How can a small helical protein cover a surface where oily side chains lie among charges and exposed backbone? Burying nonpolar atoms is generally favorable, but a polar group that loses its water needs a new partner. That is the problem posed by this site on a DUF6036 domain-containing protein from Chloroflexota. All structures and binding outcomes here are computed, not measured.

Target sequence: MNPQIQTALIMHDFFVEDLKLEYAIIGGIALQFWGEPRFTQDVDITIRDRLDIADLVKVTTEAFGSRVSDPYQFAKATRMILLNVENVDVDVAIALRSYEEFLFKRSQPFEVEPGKEIFICSAEDLIIHKALAGRPQDLADIQSIIYRQGDNLEVRYIRSWLTDFSNALADDSILDRFEQAWAKK

The starting design is a 64-residue minibinder with three helices: MIEELAEALIAKYDGSVSPEELQAVLEAAKKLYKKEDKKNSEAEEGYSLAIRIIMEVVAEARQK

Co-folded model of the target and the binder:
Amino acid sequence: MNPQIQTALIMHDFFVEDLKLEYAIIGGIALQFWGEPRFTQDVDITIRDRLDIADLVKVTTEAFGSRVSDPYQFAKATRMILLNVENVDVDVAIALRSYEEFLFKRSQPFEVEPGKEIFICSAEDLIIHKALAGRPQDLADIQSIIYRQGDNLEVRYIRSWLTDFSNALADDSILDRFEQAWAKK
Amino acid sequence: MIEELAEALIAKYDGSVSPEELQAVLEAAKKLYKKEDKKNSEAEEGYSLAIRIIMEVVAEARQK
């Protein structure tokens, strides 16, 4: 089992068993489950926070090593906690309240060892984030998710969000990134 | 600058934000992300935060 998946299991136990918090794995590991697998060194996680930021920073950095010298100020500024978990970089995003509630509701368990699971964000939410970010690698990742998932994708959900983002930002390229990839499938 | 952007947008959680304000946040995050003199994890995290805040503002408005 690769170190990143083992670290994801450590974080699952920490969030679910110790802290009683919901979480979802995002980014490069989520891509391994939904699209074209590619090497990733980091574990990217979003958590559904019910703790004060100061308490959350304290318990996470006491359990694991902080990658920044002032993790409380960093978390206040960025809503991120950067950890080192047995030499694997773990980036913990502290969820906001509106969009990310949909992300948590759509997150799915994946069994990575007998009797052990991790929670992964949906393929649709991964596409939505990447279409908004719009970097060259994000566009390639959207194509690979569409290729692999095909008709399993809830395309109306994706289009609804990307249309709203495109309108809010007056930027049709956000929706077009998805539509161009979808047309090529 | 990332801290100022994040705090200002978080303070607007319950209100609507104009397209111009959203564009300004995204452009600031893109400039920080594309800074070439060093790889700066704060700039990358700022871009990610700006994206997440935009998603939250739009989701808040959609619930009307």

Each candidate makes several changes to the current lead, which is initially the starting design, so an outcome belongs to the whole set. Changed residues are always the binder's, and target residues are marked as such.

## Candidate 1

Problem: Is the variant with Tyr13 to Trp, Glu42 to Tyr and Val58 to Leu predicted to bind worse than the starting design?

Solution: Yes, worse. Originally Glu42 rests against target Phe74, Val58 lies against target Asp164 and Phe165, and Tyr13 has no lasting contact. The variant cannot be placed reliably on the target, so crowding by the larger Leu58 is only a guess. The starting design stays.

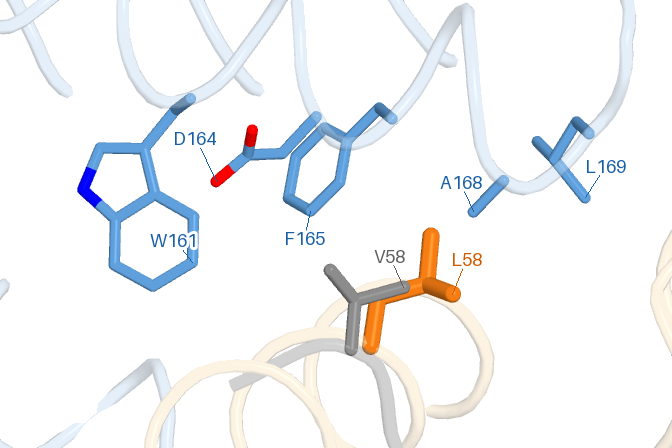
Val58 to Leu near target Trp161, Asp164 and Phe165, with the old side chain gray, the new one orange and target residues blue. Here and below, any dashes link polar atoms that lie close in one sampled model; the description keeps to bonds found in a majority of the models.

## Candidate 2

Problem: Is predicted binding lower or higher after Gln23 to Arg, Leu26 to Phe and Glu45 to Tyr?

Solution: Higher. On helix 3, Glu45 holds a negative charge near target Asp91. Tyr45 hydrogen-bonds to that aspartate instead, and extends its contacts from target Phe74 and Met80 to Thr78 and Leu82. On helix 2, Phe26 meets target Leu169 more fully than leucine does, while Arg23 gives up a hydrogen bond to that residue's backbone. Less repulsion and more nonpolar burial plausibly explain the gain. This becomes the current lead.

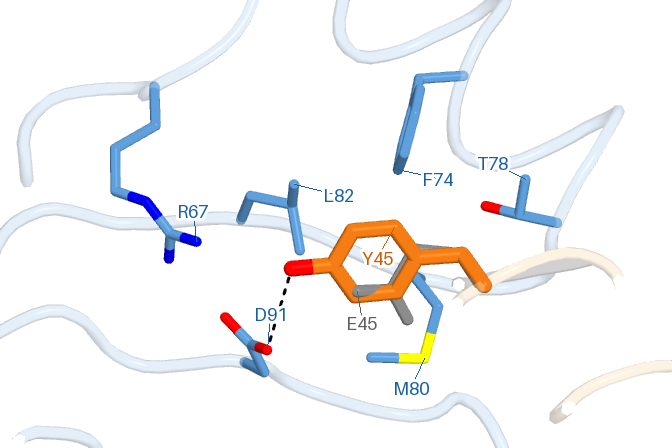
Glu45 to Tyr among target Phe74, Thr78, Met80, Leu82 and Asp91.

## Candidate 3

Problem: True or false: Glu44 to Arg, Ile53 to Val, Glu60 to Asp and Gln63 to Ala would boost predicted affinity.

Solution: False; it stays about level. Arg44 loses the salt bridge to target Arg135, but Asp60 keeps the hydrogen bond to target Ser98, and positions 53 and 63 hardly engage the target anyway. New contacts elsewhere, including a salt bridge from binder Lys39 to target Asp89, may offset the loss. The current lead is unchanged.

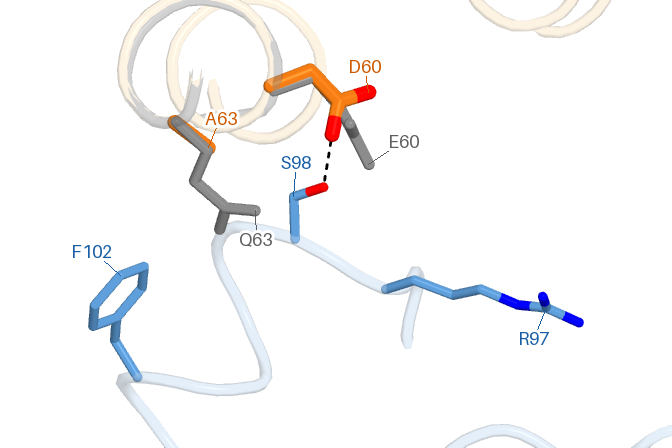
Glu60 to Asp and Gln63 to Ala beside target Arg97, Ser98 and Phe102.

## Candidate 4

Problem: With Glu3 to Asn, Glu56 to Gly, Glu60 to Asp and Arg62 to Glu, is modelled binding worse than the current lead's?

Solution: Yes, worse. Glu56 hydrogen-bonds to the target backbone at Arg97 and Ser98, a loop that glycine only grazes. Arg62 forms a salt bridge with target Asp164, whereas Glu62 sets acid against acid. Positions 3 and 60 keep their contacts, so the other two changes are the likelier causes. None is kept.

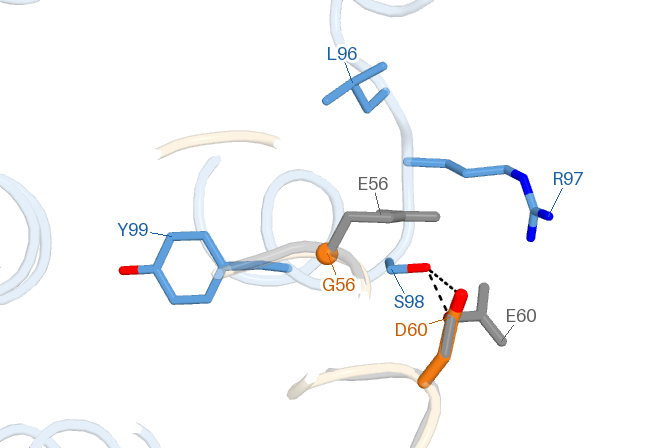
Glu56 to Gly and Glu60 to Asp along target Leu96 through Tyr99.

## Candidate 5

Problem: Is computed binding lower or higher after Phe26 to Tyr, Tyr45 to Arg, Met55 to Tyr and Arg62 to His?

Solution: Much lower. Arg45 loses tyrosine's contacts with target Met80, Leu82 and Asp91, and His62 trades the salt bridge to target Asp164 for a hydrogen bond. Tyr55 puts a rigid ring in methionine's pocket, perhaps shifting the helix, since binder Arg52 lets go of the backbone of target Ile94. New hydrogen bonds, from Tyr26 to target Asp171 and Tyr55 to target His129, do not compensate. The current lead stands.

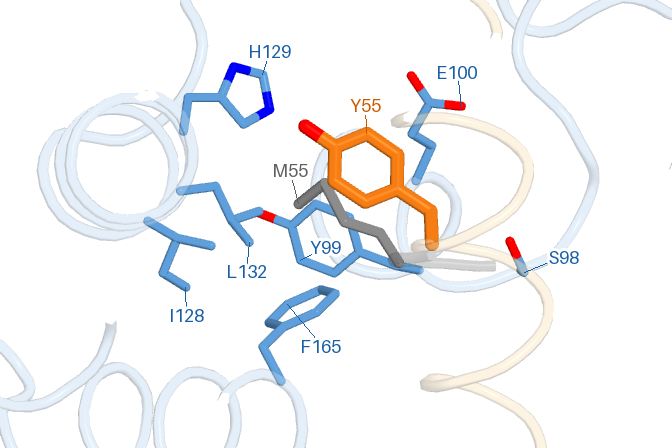
Met55 to Tyr among target Tyr99, His129, Leu132 and Phe165.

## Candidate 6

Problem: True or false: Tyr33 to Leu, Asn40 to Gln, Arg52 to Gln and Val58 to Leu would raise expected affinity.

Solution: False; it falls sharply, and no trustworthy bound structure emerges. In the current lead, Arg52 pairs with target Glu100 and hydrogen-bonds to the backbone of target Ile94. Neutral glutamine cannot form that salt bridge, which may matter. However, the set also removes Tyr33's ring from target Arg135 and repeats Leu58, so the cause is uncertain. The changes are dropped.

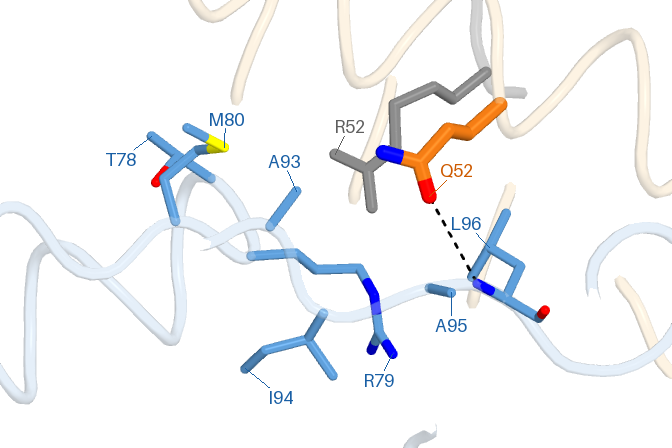
Arg52 to Gln near target Arg79, Ile94 and Leu96.

## Candidate 7

Problem: Is the variant with Leu22 to Val, Arg23 to Met and Met55 to Phe predicted to bind worse than the current lead?

Solution: Yes, far worse. Positions 22 and 23 lie by target Leu169, while Met55 nestles among target Tyr99, His129, Leu132 and Phe165. Phenylalanine is also nonpolar, but may be too broad and stiff for this pocket. The variant's placement is too uncertain to confirm that, and it is set aside.

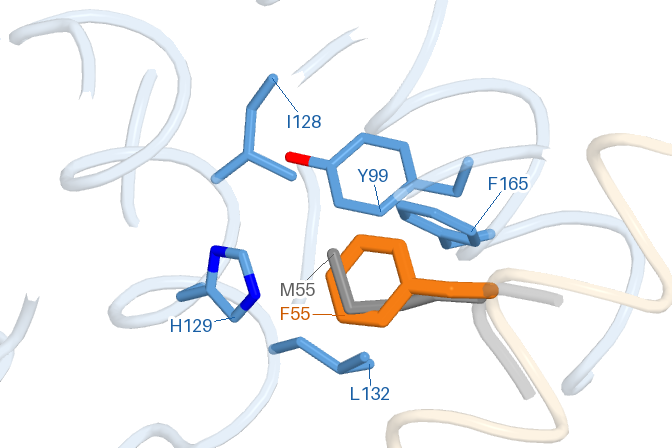
Met55 to Phe with target Tyr99, Ile128, His129, Leu132 and Phe165.

## Candidate 8

Problem: Is modelled binding lower or higher after Glu3 to Leu, Ala6 to Gly and Ile54 to Val?

Solution: Higher. On helix 1, Leu3 keeps glutamate's contact with target Ala77 and also reaches target Phe74, so a nonpolar side chain probably suits this patch better. Gly6 just brushes target Ala77. On helix 3, the smaller Val54 still meets target Leu169. Although binder Tyr45 loses touch with target Thr78, this becomes the current lead.

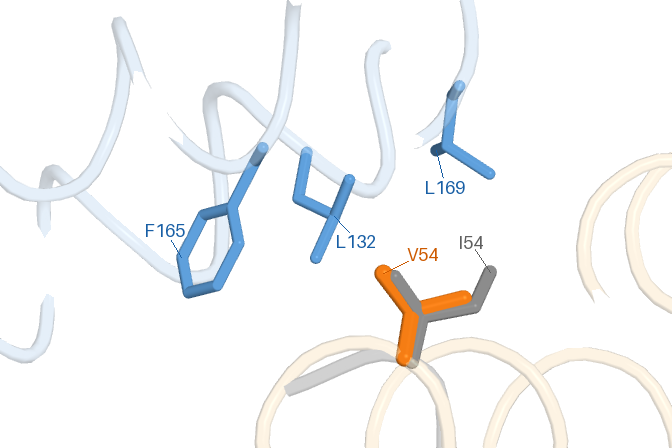
Ile54 to Val beside target Leu132, Phe165 and Leu169.

## Candidate 9

Problem: True or false: Ile10 to Leu, Tyr45 to Val, Leu49 to Phe and Met55 to Glu would boost computed affinity.

Solution: False; it drops steeply. Glu55 hydrogen-bonds to target His129, but brings a charge into methionine's largely nonpolar pocket, close to target Glu100. Shedding water there is probably costly. Val45 cannot make tyrosine's hydrogen bond to target Asp91, and Leu10 leaves target Ala77, though Phe49 adds contact with target Arg79. Nothing carries forward.

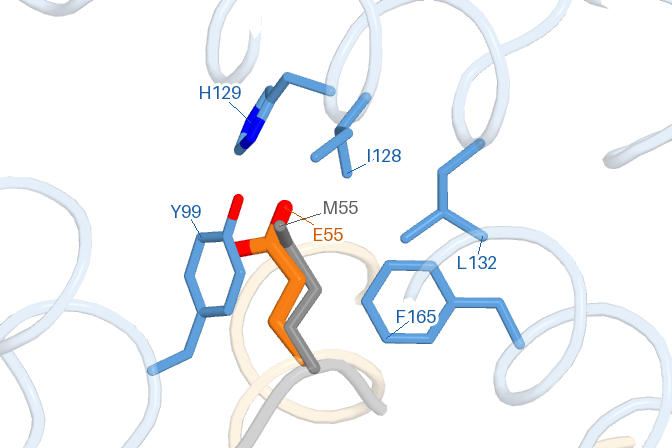
Met55 to Glu amid target Tyr99, His129, Leu132 and Phe165.

## Candidate 10

Problem: Do Arg52 to Tyr, Met55 to Tyr and Arg62 to Ser make predicted binding worse than the current lead's?

Solution: Yes, much worse. Tyr52 finds a hydrogen bond to target Thr46 and lies along the neighboring strand and loop, but forfeits arginine's links to target Ile94 and Glu100. Tyr55 exchanges target His129 and Leu132 for Ile128 and Trp161. Short Ser62 no longer reaches target Ser160, Trp161 or Asp164. The new contacts seem poor substitutes for the old, and the current lead remains.

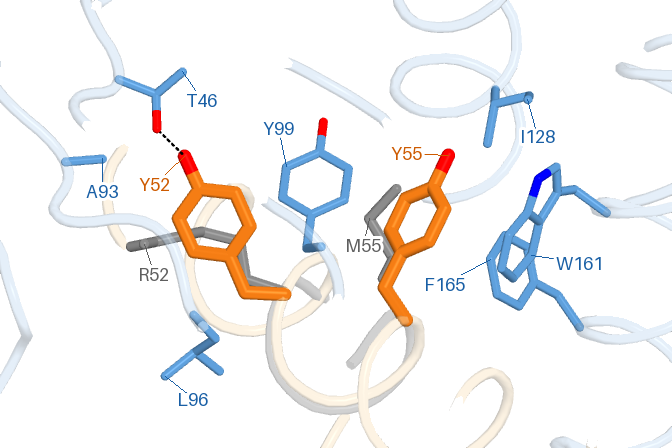
Arg52 to Tyr and Met55 to Tyr with target Thr46, Leu96, Tyr99, Ile128 and Trp161.

## Candidate 11

Problem: Is expected binding lower or higher after Arg23 to Thr, Glu56 to Asp and Val58 to Glu?

Solution: Lower. Asp56, a carbon shorter than glutamate, keeps hydrogen bonds to the target backbone at Ser98 and Tyr99 but misses Arg97 and Glu100, suggesting that reach matters. Glu58 loses valine's contact with target Trp161 and puts negative charge beside target Asp164. Thr23 loses a hydrogen bond to the backbone of target Ala168. The set is discarded.

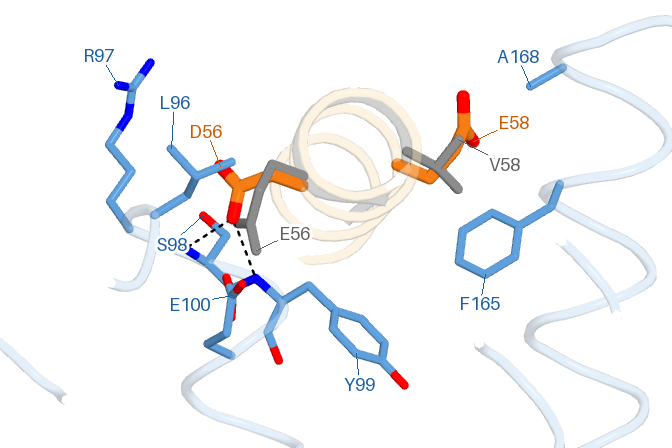
Glu56 to Asp and Val58 to Glu with target Leu96 through Glu100, Phe165 and Ala168.

## Candidate 12

Problem: True or false: Arg23 to Tyr, Tyr45 to Trp and Ala59 to Phe would increase modelled affinity.

Solution: False; it goes down a long way. Trp45 covers the same patch as tyrosine without hydrogen-bonding to target Asp91, and Tyr23 lacks arginine's bond to target Ala168. Phe59 adds contact with target Phe102, yet binder Glu56 and Arg62 lose their bonds to the target backbone at Arg97 and Ser160, respectively. Bulk at position 59 may push these neighbors away. The current lead holds.

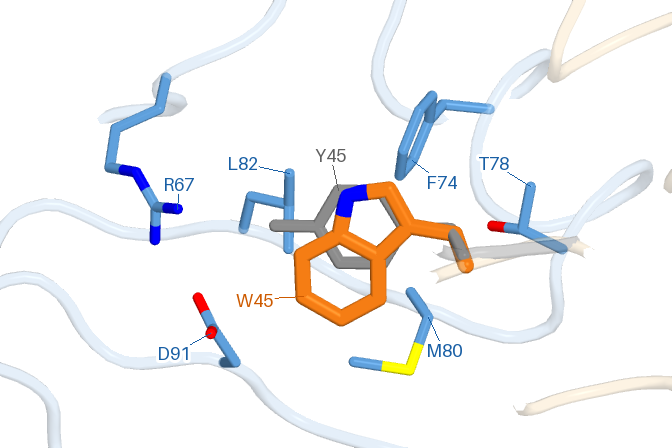
Tyr45 to Trp among target Phe74, Met80, Leu82 and Asp91.

## Candidate 13

Problem: Is the variant with Leu3 to Ala, Ile10 to Val, Ala59 to Leu and Glu60 to Leu expected to bind worse than the current lead?

Solution: Yes, by a wide margin. The shortened Ala3 and Val10 lose target Phe74 and Ala77, respectively, and Leu60 cannot make glutamate's hydrogen bond to target Ser98. Leu59 reaches target Phe102 while binder Glu56 again releases the backbone of target Arg97, consistent with crowding at position 59. These changes are left behind.

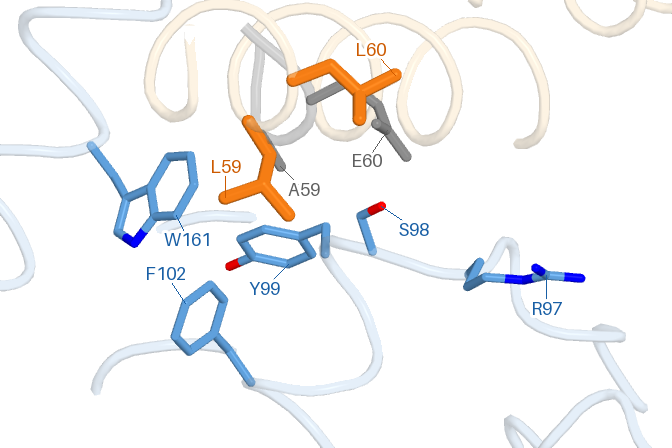
Ala59 to Leu and Glu60 to Leu near target Ser98, Tyr99, Phe102 and Trp161.

## Candidate 14

Problem: Is predicted binding lower or higher after Tyr33 to Arg, Tyr47 to Val, Val58 to Lys and Gln63 to Thr?

Solution: Far lower. Both tyrosines lie against target Arg135, and aromatic rings generally make good neighbors for arginine. Arg33 bonds to the backbone of target Ala133 but confronts target Arg135 with another positive charge, while Val47 falls out of contact. Lys58 loses target Trp161, and binder Arg52 loses its salt bridge to target Glu100. Any of these could contribute, and the current lead is retained.

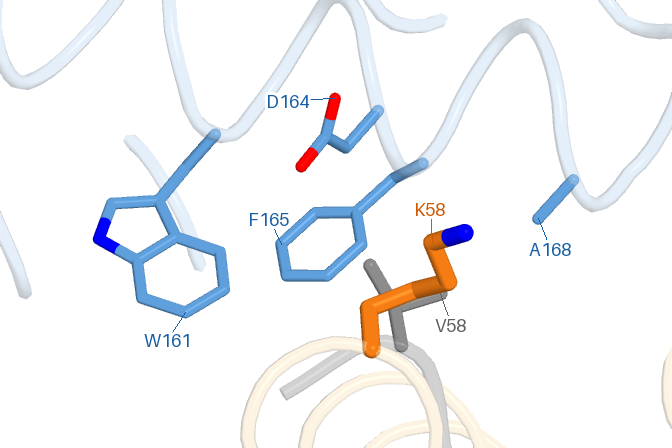
Val58 to Lys beside target Trp161, Asp164, Phe165 and Ala168.

## Candidate 15

Problem: True or false: Glu4 to Asp, Gly46 to Val, Tyr47 to Phe and Ile51 to Val would boost predicted affinity.

Solution: True, it goes up. Phe47 surrenders a hydrogen bond to the backbone of target Ala133 but stays against that residue and target Arg135, suggesting that the ring matters more than the hydroxyl. Val51 retains target Leu132 and Ala133 and adds His129, while binder Val54 now reaches target Leu132. Perhaps the smaller side chain lets the helix settle closer. Val46 only skims target Thr78, and Asp4 makes no lasting contact. This becomes the current lead.

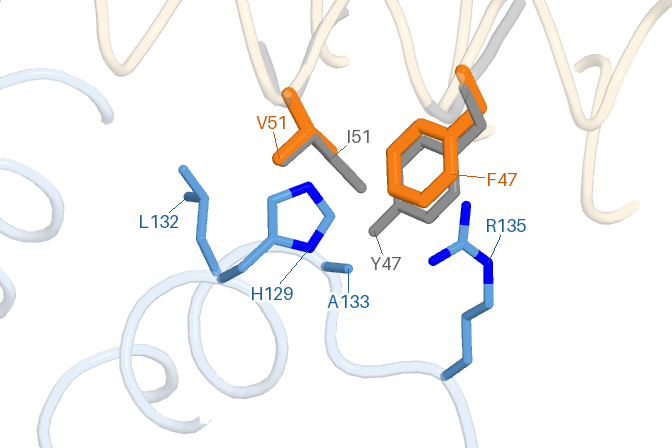
Ile51 to Val and Tyr47 to Phe with target His129, Leu132, Ala133 and Arg135.

## Candidate 16

Problem: With Glu7 to Arg, Val17 to Phe, Val25 to Ala and Lys38 to Gly, is computed binding worse than the current lead's?

Solution: No, it is better. On helix 1, Arg7 stays against target Ala77 but loses glutamate's hydrogen bond to target Gln73, and the other three positions lie off the interface. These contacts do not explain the gain. The effect may be indirect, as binder Tyr33 gains a hydrogen bond to target Arg135 and binder Glu56 gains one to the backbone of target Glu100. All four changes enter the current lead.

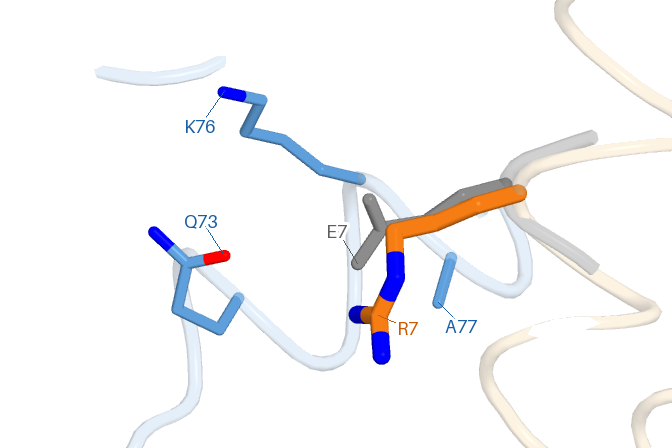
Glu7 to Arg near target Gln73, Lys76 and Ala77.

## Candidate 17

Problem: Is modelled binding lower or higher after Gly6 to Leu, Arg52 to Gly and Glu60 to Lys?

Solution: Lower. Gly52 has no side chain to reach target Ile94 or Glu100, and Lys60 reverses the charge that pairs with target Arg97 in the current lead. Leu6 finds no steady partner, and binder Leu3 slips off target Phe74. The broken salt bridges are a likely cause, and the changes are not adopted.

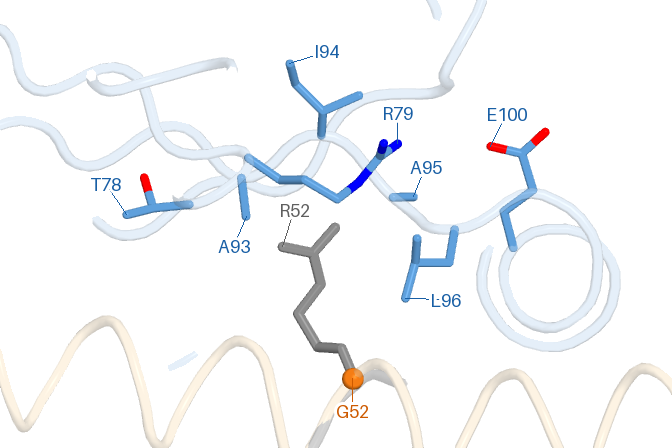
Arg52 to Gly near target Arg79, Ile94, Leu96 and Glu100.

## What this target wants

Candidate 16 is the best design overall, with far better predicted binding than the start. It combines its own changes with those of candidates 2, 8 and 15.

Final sequence: MILDLGRALIAKYDGSFSPEELRAAFEAAKKLYKKEDGKNSEAEYVFSLAVRIVMEVVAEARQK

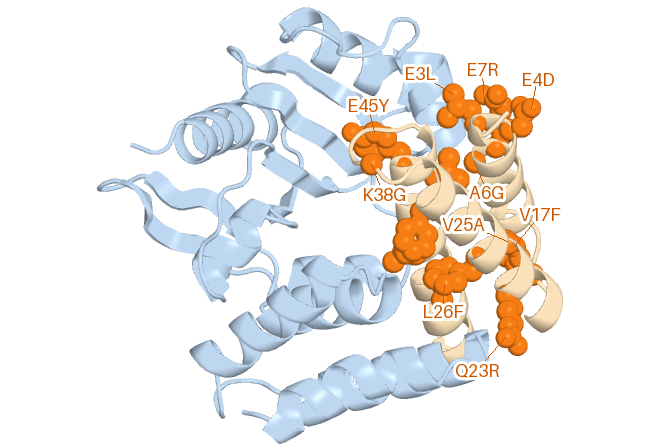
The final complex, with the target pale blue, the binder pale orange and side chains that differ from the start as orange spheres.

Because no change is tested alone, preferences at single positions are inferences. The predictions favor an interface carried by helix 3, with modestly sized nonpolar side chains at its center. These are flexible Met55 in the pocket by target His129 and Phe165, valines at 51, 54 and 58, and small Ala59 against target Tyr99 and Trp161.

Around that center, they favor polar groups long enough to reach their partners. Tyr45 bonds to target Asp91, Arg52 to target Ile94 and Glu100, Glu56 to the target backbone from Arg97 to Glu100, and Arg62 to target Ser160 and Asp164. An acid at 60 serves target Arg97 or Ser98. Toward the edges, they favor aromatic rings at 33 and 47 beside target Arg135, Phe26 on target Leu169, and Leu3 on target Phe74.

The predictions argue against rings or a negative charge at 55, larger or charged residues at 58, bulk at 59, and shortening the side chains at 52, 56 or 62. They favor keeping these well-matched pairings over adding contacts that disturb them.